The target is the ABC protein of a ferrichrome ATP binding cassette (ABC) transporter from Actinomycetes.

Target sequence: MTTTTPAFRIEDLKVKYGSALALNSINAEIPHGVVTGLVGPNGSGKTTLLRTMYGALTPAGGRVLLNGSPLDSLDPREISREISVVVQQSFIPHRMSVLDEVLLGRMPFISDFSPYREEDRKLALDALEAVGMLDKSERRSDELSGGERQRVVIARALAQGSRCILLDEPTNHLDIRYQHEVLELLRDLGRTVVIVLHDLNMAARYCDRIHILSAGRMHSVGAAEQVLLESTIAELYGVNVSRIDHCGKPQFLFTSPTR

Starting minibinder sequence: DVEKELREILEEAIESGDFDGLSEKVDELIEKYGLKYDEERLVRRILYNFLMGAMIGDKRDLREIVDKVEDLFKKVEEIEKKQ

Structure prediction before any mutation:
């Protein structure tokens, strides 16, 4: 099923903020075609790892390989053709139609801000269909609900046509219904997805593989039922936790520690 | 002039490190000058590229995007003259 080359290979990766090591000797492989969740408490390095994987941060040591090529050997346009990134940003393209916003995802494939081609429009419309927003293609981007907004942001990433989609907390600030809808969409895309999640219940339900980070190191990797153990969660998050089985997936009940 | 004002908006964001509200400032700029279709699309493409660079925060030089604003407006003018 997967190729012999993983989507990402991370080798002895070290990343610093000033003198502080944010990542300390990370080794990992991310396979193609699955949803991989990066989880861990605040300060564990999960967002730092994601940012290094799409080139936003330069390693202090080690390296990241994208489809077998060292990331630092690729120019930004080559990276943009292989990786779509969904992160929180202040960009709201007021008065642009939803279709025009999704077309921005085609920029890596057009030169010097040239007019979009018919192929670009087709791919943008296909992306909107994939996220269930085709019927709103002519709506203004500033007239969307929070859930609709997030679907359009994902469609923009899909229009880029990359094999890998990297998402940094894409369900943050969404109500619970939209959180499930977005994660179901991502699970069902059939693409390579790497996603930072804070909610362990969502990670357990929607990710095929989970990487647990702690204190800048890779703690464990595997399916949710194999790695999201009560003892691990209690140790790393400092909370009381009970693990239950709900609809075939582990789910968790949390309380603060008793003194 | 629109190109100058756009450069000033982007430069202020770089200097302050504050990228919030840029989309609204650019909307106001577009309305103020009544930009034509190609100019509005160009301005929004420049803003998107700038915000992606700021958000990714990596080897991109935000000032390189700002420095290209004049050249990009010239290219739009050349395209419109050919049409």
């Amino acid at each position: 099923m997967t190729t012999t080359t993983p989507a990402f290979r991370i080798e002895d990766l070290k990343v610093k903020y000033g003198s502080a090591l944010a990542l300390n000797s990370i080794n990992a492989e991310i396979p193609h075609g699955v949803v991989t969740g990066l989880v861990g408490p605040n300060g564990s390095g999960k967002t730092t790892l994601l940012r290094t994987m799409y080139g936003a941060l330069t390693p202090a040591g080690g390296r990241v390989l994208l489809n077998g090529s060292p990331l630092d050997s690729l120019d930004p346009r080559e990276i943009s053709r292989e990786i779509s990134v969904v992160v929180q940003q202040s960009f709201i393209p007021h008065r642009m139609s939803v279709l025009d916003e999704v077309l921005l995802g085609r920029m890596p494939f057009i030169s010097d801000f040239s007019p979009y081609r018919e192929e670009d429009r087709k791919l943008a419309l296909d992306a909107l269909e994939a996220v269930g927003m085709l019927d709103k293609s002519e709506r203004r981007s500033d007239e969307l609900s929070g859930g609709e907004r997030q679907r359009v942001v994902i469609a923009r990433a899909l229009a880029q046509g990359s094999r890998c989609i990297l998402l940094d907390e894409p369900t943050n600030h969404l109500d619970i219904r939209y959180q499930h809808e977005v994660l179901e969409l991502l699970r069902d895309l059939g693409r390579t997805v790497v996603i930072v999640l804070h909610d362990l219940n969502m990670a357990a339900r929607y990710c095929d593989r989970i990487h647990i980070l702690s204190a800048g190191r890779m703690h464990s990797v595997g399916a949710a039922e194999q790695v999201l153990l009560e003892s691990t969660i209690a140790e790393l998050y400092g909370v009381n936790v009970s693990r239950i089985d709900h609809c075939g997936k582990p789910q968790f009940l949390f309380t603060s520690p008793t003194r | 002039d629109v190109e100058k004002e756009l450069r000033e908006i982007l430069e202020e964001a770089i200097e302050s490190g504050d990228f919030d509200g840029l989309s609204e400032k650019v909307d106001e700029l577009i309305e103020k000058y009544g930009l034509k279709y190609d100019e509005e699309r160009l301005v929004r493409r420049i803003l998107y590229n700038f915000l992606m660079g700021a958000m990714i925060g990596d080897k991109r030089d935000l000032r390189e995007i700002v420095d290209k604003v004049e050249d990009l407006f010239k290219k739009v003018e050349e395209i419109e003259k050919k049409q």

All structures and effects on binding described here are computed predictions, not measurements.

## Design 1: Y48W

The predicted effect of Y48W on binding is unfavorable compared with the template, meaning the best design so far (here, the starting sequence). Tyr48, in the binder's helix 3, packs against the target's Phe91, Leu104 and Arg156 and hydrogen-bonds to that arginine. With tryptophan, no reliable pose emerges. The larger ring, which lacks a hydroxyl, may fit this site poorly.

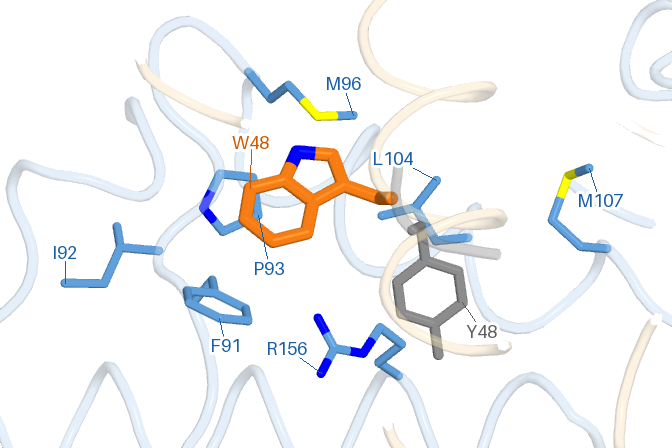
Y48W near the target's Phe91, Leu104 and Arg156, with the old side chain gray, the new one orange and target residues blue. Dashes in these pictures mark polar contacts in a single prediction; the discussion ignores those that don't recur across predictions.

## Design 2: G21Y

G21Y, in a binder loop, is predicted to disfavor binding. Neither residue makes a lasting target contact, and although the binder's Asn49 gains packing on the target's Phe113, the contacts do not explain the decline. The loop may need glycine's backbone freedom.

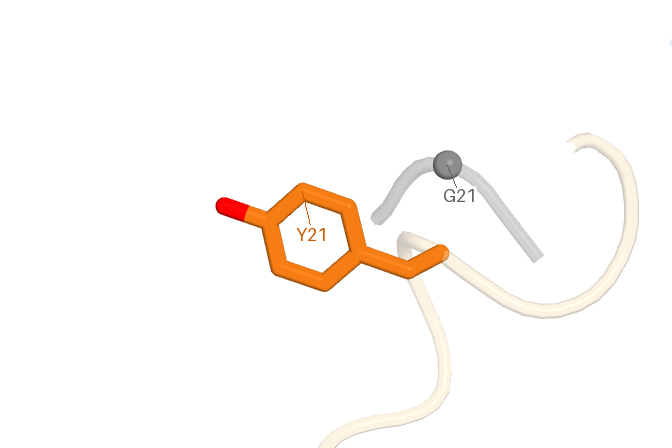
G21Y, with no target residue close enough to be drawn.

## Design 3: D20L

Following D20L, predicted affinity decreases sharply. The binder's Asp20 only grazes the target's Ser90, yet the leucine variant has no dependable pose. Aspartate often stabilizes the turn leading into a helix, so its role may lie within the binder itself.

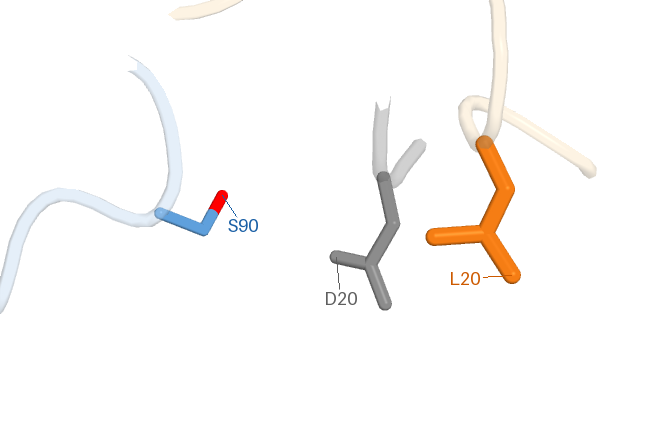
D20L beside the target's Ser90.

## Design 4: I56W and G57M

With I56W and G57M, the binder is expected to bind about as well as before. Ile56, in helix 3, packs on the target's Tyr54, whereas tryptophan lies against Gly55, Pro76, Ile79 and Ser80. The binder's Met57 brushes the target's Ala56, where glycine had no steady contact.

Elsewhere, the binder gains a salt bridge and a backbone hydrogen bond with the target's Arg95, plus Asn49 packing on Phe113, but its Leu42, Leu51 and Met55 lose their packing. Gains and losses appear to cancel, and the template stays.

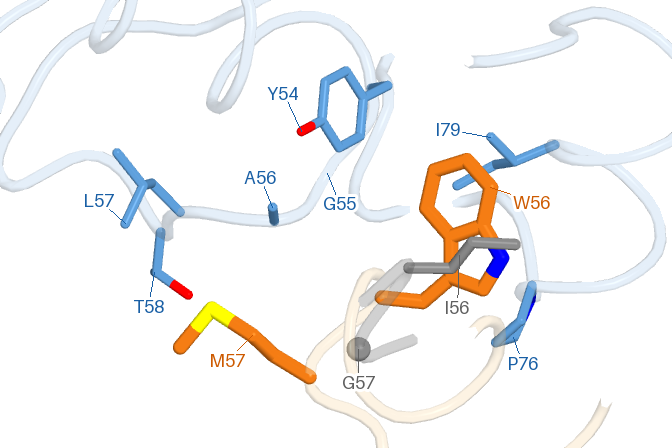
I56W and G57M near the target's Tyr54, Gly55, Ala56 and Pro76, with the old binder laid onto the new pose.

## Design 5: I46K and D58L

The variant with I46K and D58L behaves as a compromised binder in the prediction. In the template, Ile46 of helix 3 lightly touches the target's Phe113, and loop residue Asp58 has no regular partner. The variant cannot be placed with confidence. Lysine may suit the aromatic neighbor poorly, or the loop may miss its aspartate; the pair does not separate these possibilities.

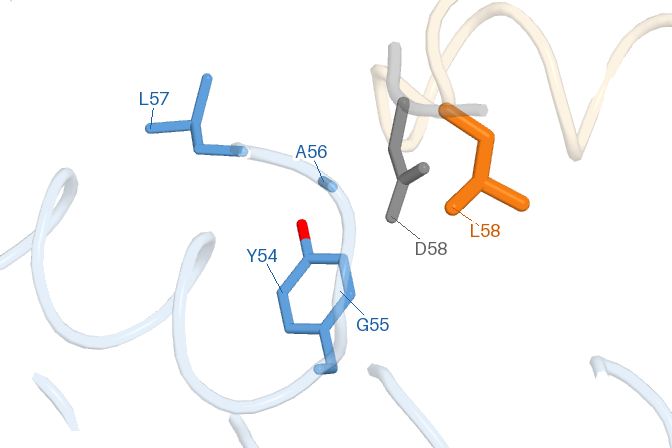
D58L near the target's Tyr54, Gly55, Ala56 and Leu57.

## Design 6: D20W

In terms of predicted binding, D20W is a large step backward. As with leucine, a residue that only skims the target's Ser90 is replaced and the pose becomes uncertain. Two differently shaped hydrophobic side chains now give the same result, suggesting that this binder loop needs aspartate's small size or polarity.

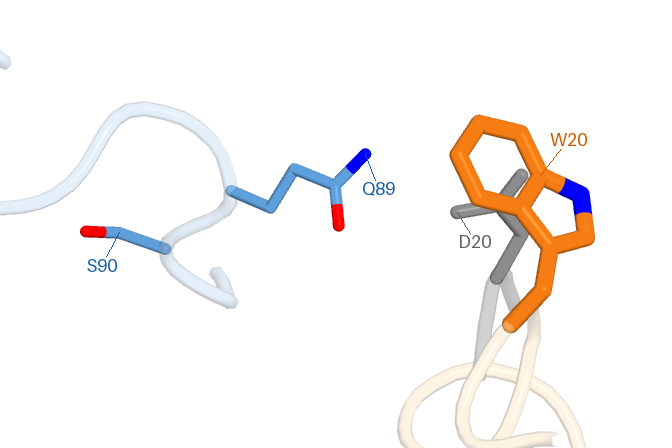
D20W beside the target's Gln89 and Ser90.

## Design 7: Y48S and D58V

The computed effect of Y48S with D58V is unfavorable, and no reliable pose is found. Serine is too short to reproduce the packing of the binder's Tyr48 on the target's Phe91, Leu104 and Arg156, while valine replaces a loop aspartate with no steady contact. Losing the ring is the likelier cause, though this design alone cannot establish that.

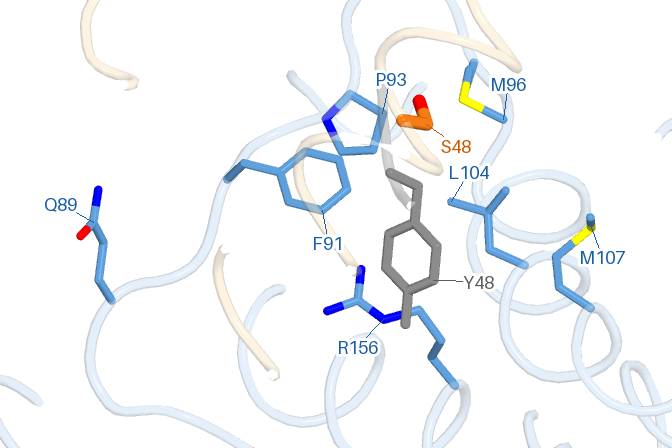
Y48S near the target's Phe91, Leu104, Met107 and Arg156.

## Design 8: K59F

K59F, in the binder's helix 4, has a neutral influence on predicted binding. Neither side chain engages the target consistently, but the pose shifts. The binder's Tyr48 gives up packing on the target's Arg156 for packing on Pro93 and a hydrogen bond to the His94 backbone, while the binder's Arg44 packs on Arg95. The rearrangement brings no net gain, so the mutation is not kept.

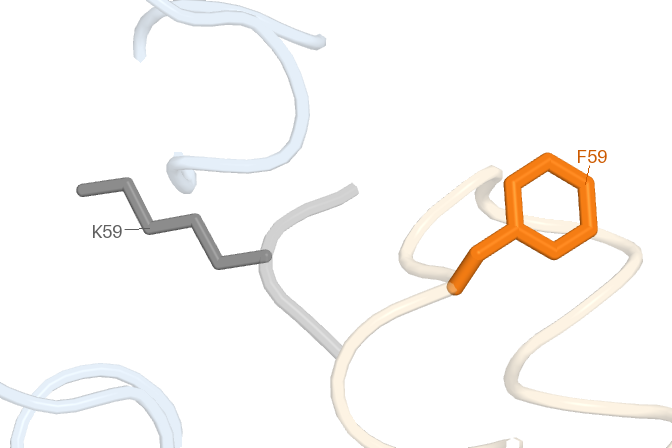
K59F, with the old binder laid onto the new pose and no target residue close enough to be drawn.

## Design 9: F19Y

Predicted affinity is maintained after F19Y. This binder loop position has no persistent target contact with either ring, so the added hydroxyl seems to have little to act on. The binder's Asn49 again picks up the target's Phe113 without evident benefit, and the template is unchanged.

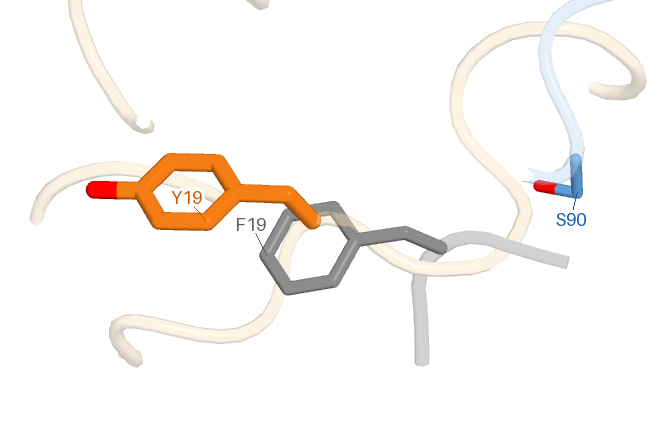
F19Y near the target's Ser90.

## Design 10: L47M

As for L47M, the binder ends up binding worse in the prediction. Leu47, in helix 3, packs on the target's Phe91, and methionine fails to hold that contact. Both are hydrophobic, so shape probably matters: branched leucine may sit against the ring more securely than a slender, flexible chain.

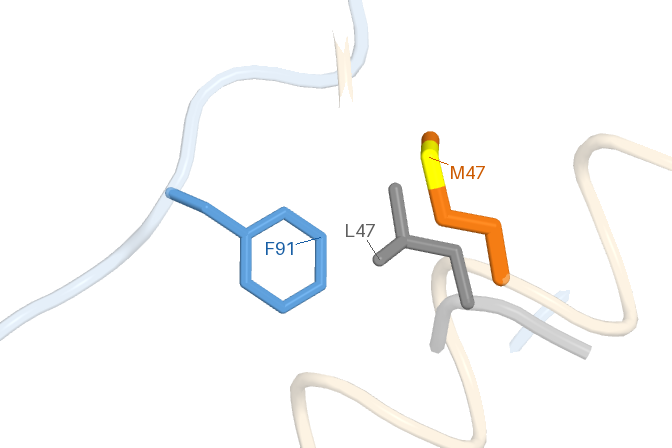
L47M beside the target's Phe91.

## Design 11: Y48S

Variant Y48S is modelled as a severely compromised binder, without a trustworthy pose. Removing the ring that packs on the target's Phe91, Leu104 and Arg156 is therefore damaging by itself. The decline is larger than when D58V accompanies it, but two uncertain poses cannot show how valine might soften the loss.

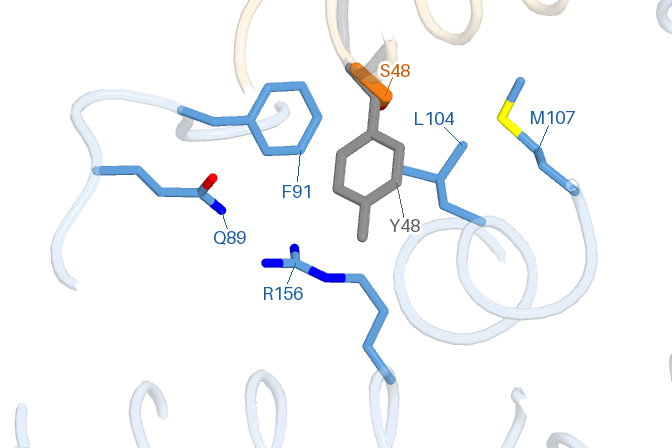
Y48S near the target's Phe91, Leu104 and Arg156, with the variant laid onto the earlier design's pose.

## Design 12: R41Q and Y48R

For predicted binding, R41Q with Y48R is a major step back from the template, and the pose is again unresolved. Glutamine cannot form the salt bridge that the binder's Arg41 makes with the target's Asp100. Arginine at binder position 48 would bring positive charge toward the target's Arg156 and a largely hydrophobic patch. Either could hurt, although every replacement of Tyr48 so far has accompanied a decline.

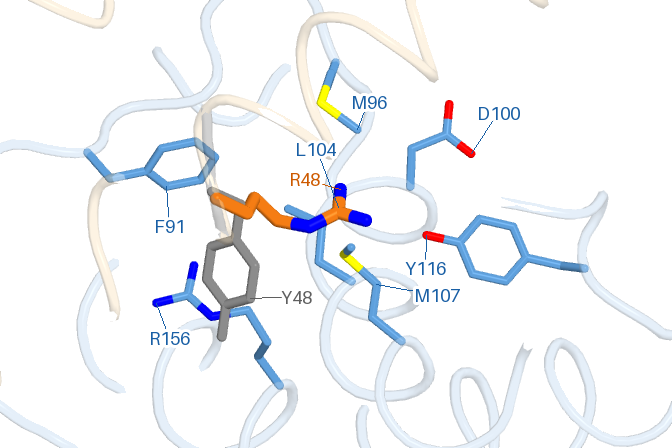
Y48R near the target's Phe91, Leu104 and Arg156, with the variant laid onto the earlier design's pose.

## Design 13: S23D and L51H

The predicted effect of S23D with L51H is essentially null. Ser23, in the binder's helix 2, hydrogen-bonds to the backbone of the target's Ile92, and Leu51, in helix 3, packs on Phe91. Both replacements merely graze Phe91, while the binder's Asn49 gains packing on Phe113. The two original contacts appear dispensable in this setting, but the pair is not adopted.

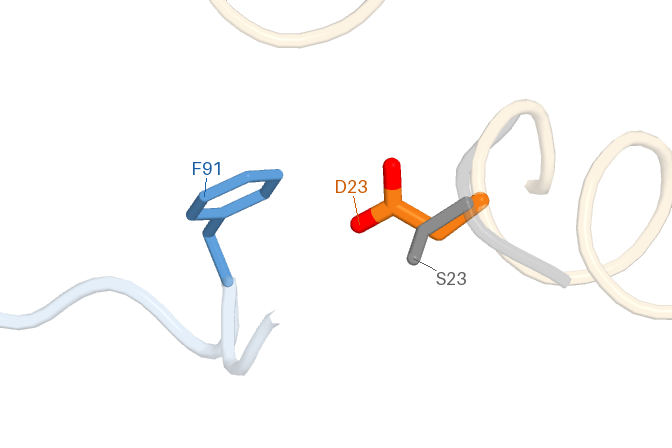
S23D beside the target's Phe91, with the old binder laid onto the new pose.

## Design 14: I46L

I46L, within the binding region of helix 3, strongly favors predicted binding. Isoleucine hardly reaches the target's Phe113, whereas leucine packs on it. Moving the branch one carbon outward probably brings the methyl groups against the ring, and leucine also suits a helix better. The binder's Lys68 gains packing on the target's Asp112, while its Arg44 loses a hydrogen bond to the His94 backbone. This design becomes the template.

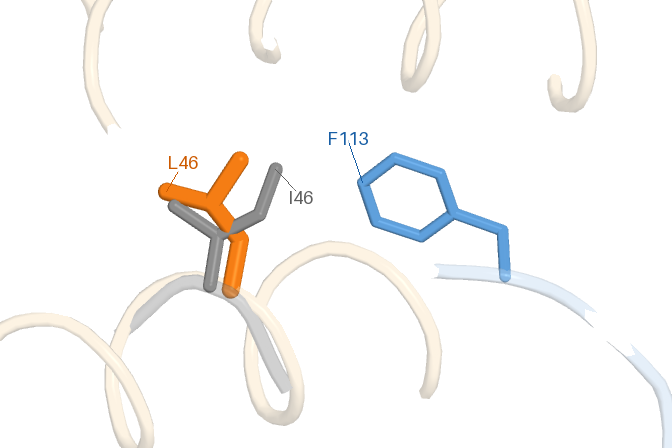
I46L beside the target's Phe113.

## Design 15: E40P

Relative to the new template, predicted affinity falls steeply following E40P. Glu40, in the binder's helix 3, lightly touches the target's Pro93, His94 and Arg95; proline keeps none of this, and the pose moves. The binder's Tyr37 loses hydrogen bonds to the target's Asp100 and Ser97 backbone, and its Arg41 stops packing on Met96, although its Arg45 gains a hydrogen bond to the Ser111 backbone. Proline lacks a backbone NH and probably distorts the helix, displacing its neighbors.

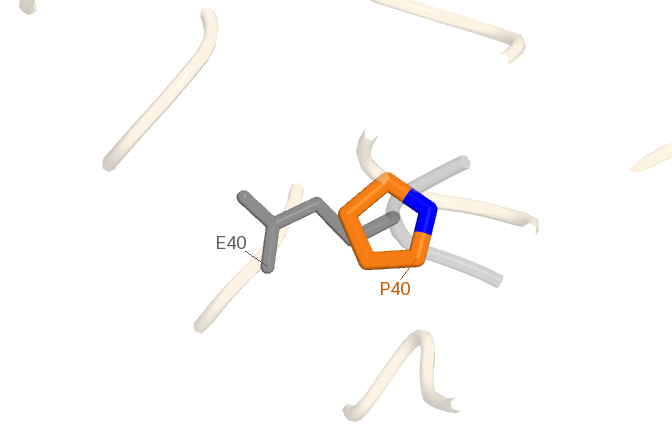
E40P, with the old binder laid onto the new pose and no target residue close enough to be drawn.

## Design 16: R44Y and L51I

With R44Y and L51I, both in helix 3, the binder is expected to bind better. Tyr44 keeps arginine's packing on the target's Pro93 and Met96 and adds Phe91. Ile51 keeps leucine's contact with Phe91 and adds Gln89, and the binder's Asp27 now packs on His94.

An aromatic ring plausibly suits this nonpolar patch, and it removes a positive charge near the target's Arg95. Neither mutation is tested alone, so the credit belongs to the pair, and both enter the template.

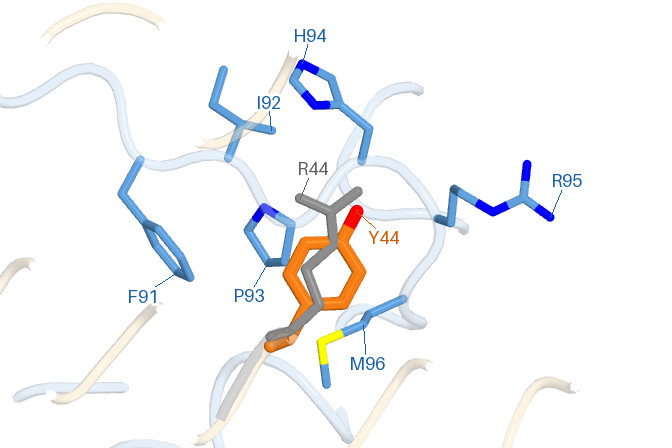
R44Y near the target's Phe91, Pro93, Arg95 and Met96.

## Design 17: D27E

Variant D27E is predicted to be equivalent to the template. Asp27, in the binder's helix 2, already packs on and hydrogen-bonds to the target's His94. Glutamate does both and also reaches that residue's backbone, but its extra flexibility may offset the added hydrogen bond. Asp27 stays.

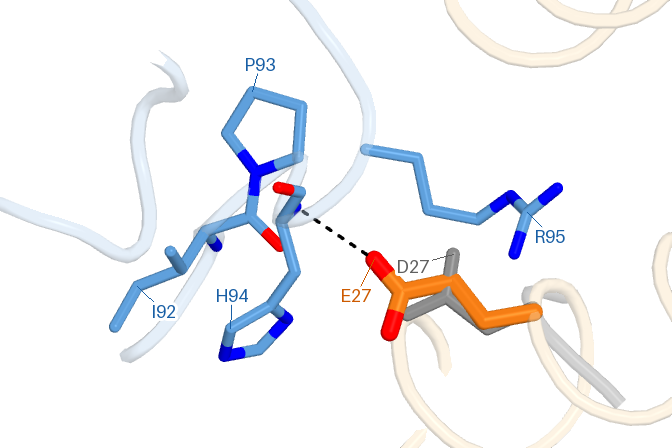
D27E near the target's Pro93, His94 and Arg95.

## What the target wants from a binder

The best design is design 16, which carries R44Y, I46L and L51I. It has a confidently modelled interface and is predicted to bind far better than the starting sequence.

Final sequence: DVEKELREILEEAIESGDFDGLSEKVDELIEKYGLKYDEERLVYRLLYNFIMGAMIGDKRDLREIVDKVEDLFKKVEEIEKKQ

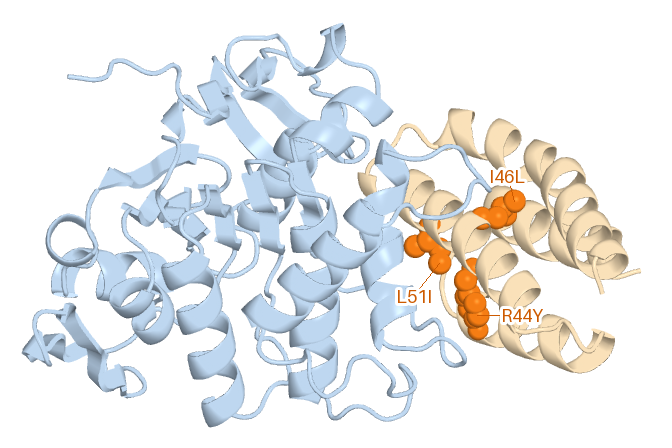
The final complex, with the target pale blue, the binder pale orange and side chains that differ from the start as orange spheres.

The predictions favor an intact helix 3 presenting well-fitted hydrophobic side chains to two phenylalanines in the target's loops. Around Phe91, they favor leucine at binder position 47 and tyrosine at 48, which also reaches the target's Leu104, Met107 and Arg156, along with the pairing of Tyr44 and Ile51. At Phe113, they favor leucine at position 46, joined by the binder's Leu42 and Leu72.

Polar contacts surround this core, though their individual contributions are largely untested. The binder's Tyr37 and Arg41 engage the target's Asp100, Glu40 pairs with Arg95, and Lys68 pairs with Asp112. The binder's Arg45 hydrogen-bonds to the backbone of the target's Ser111, Asp112 and Ser114, and either acidic residue at binder position 27 serves His94.

The predictions argue against replacing the binder's Tyr48, or placing methionine at 47, proline at 40, large hydrophobic residues at 20 or tyrosine at 21. Those last loop positions hardly meet the target, so a residue with few contacts is not necessarily free to change.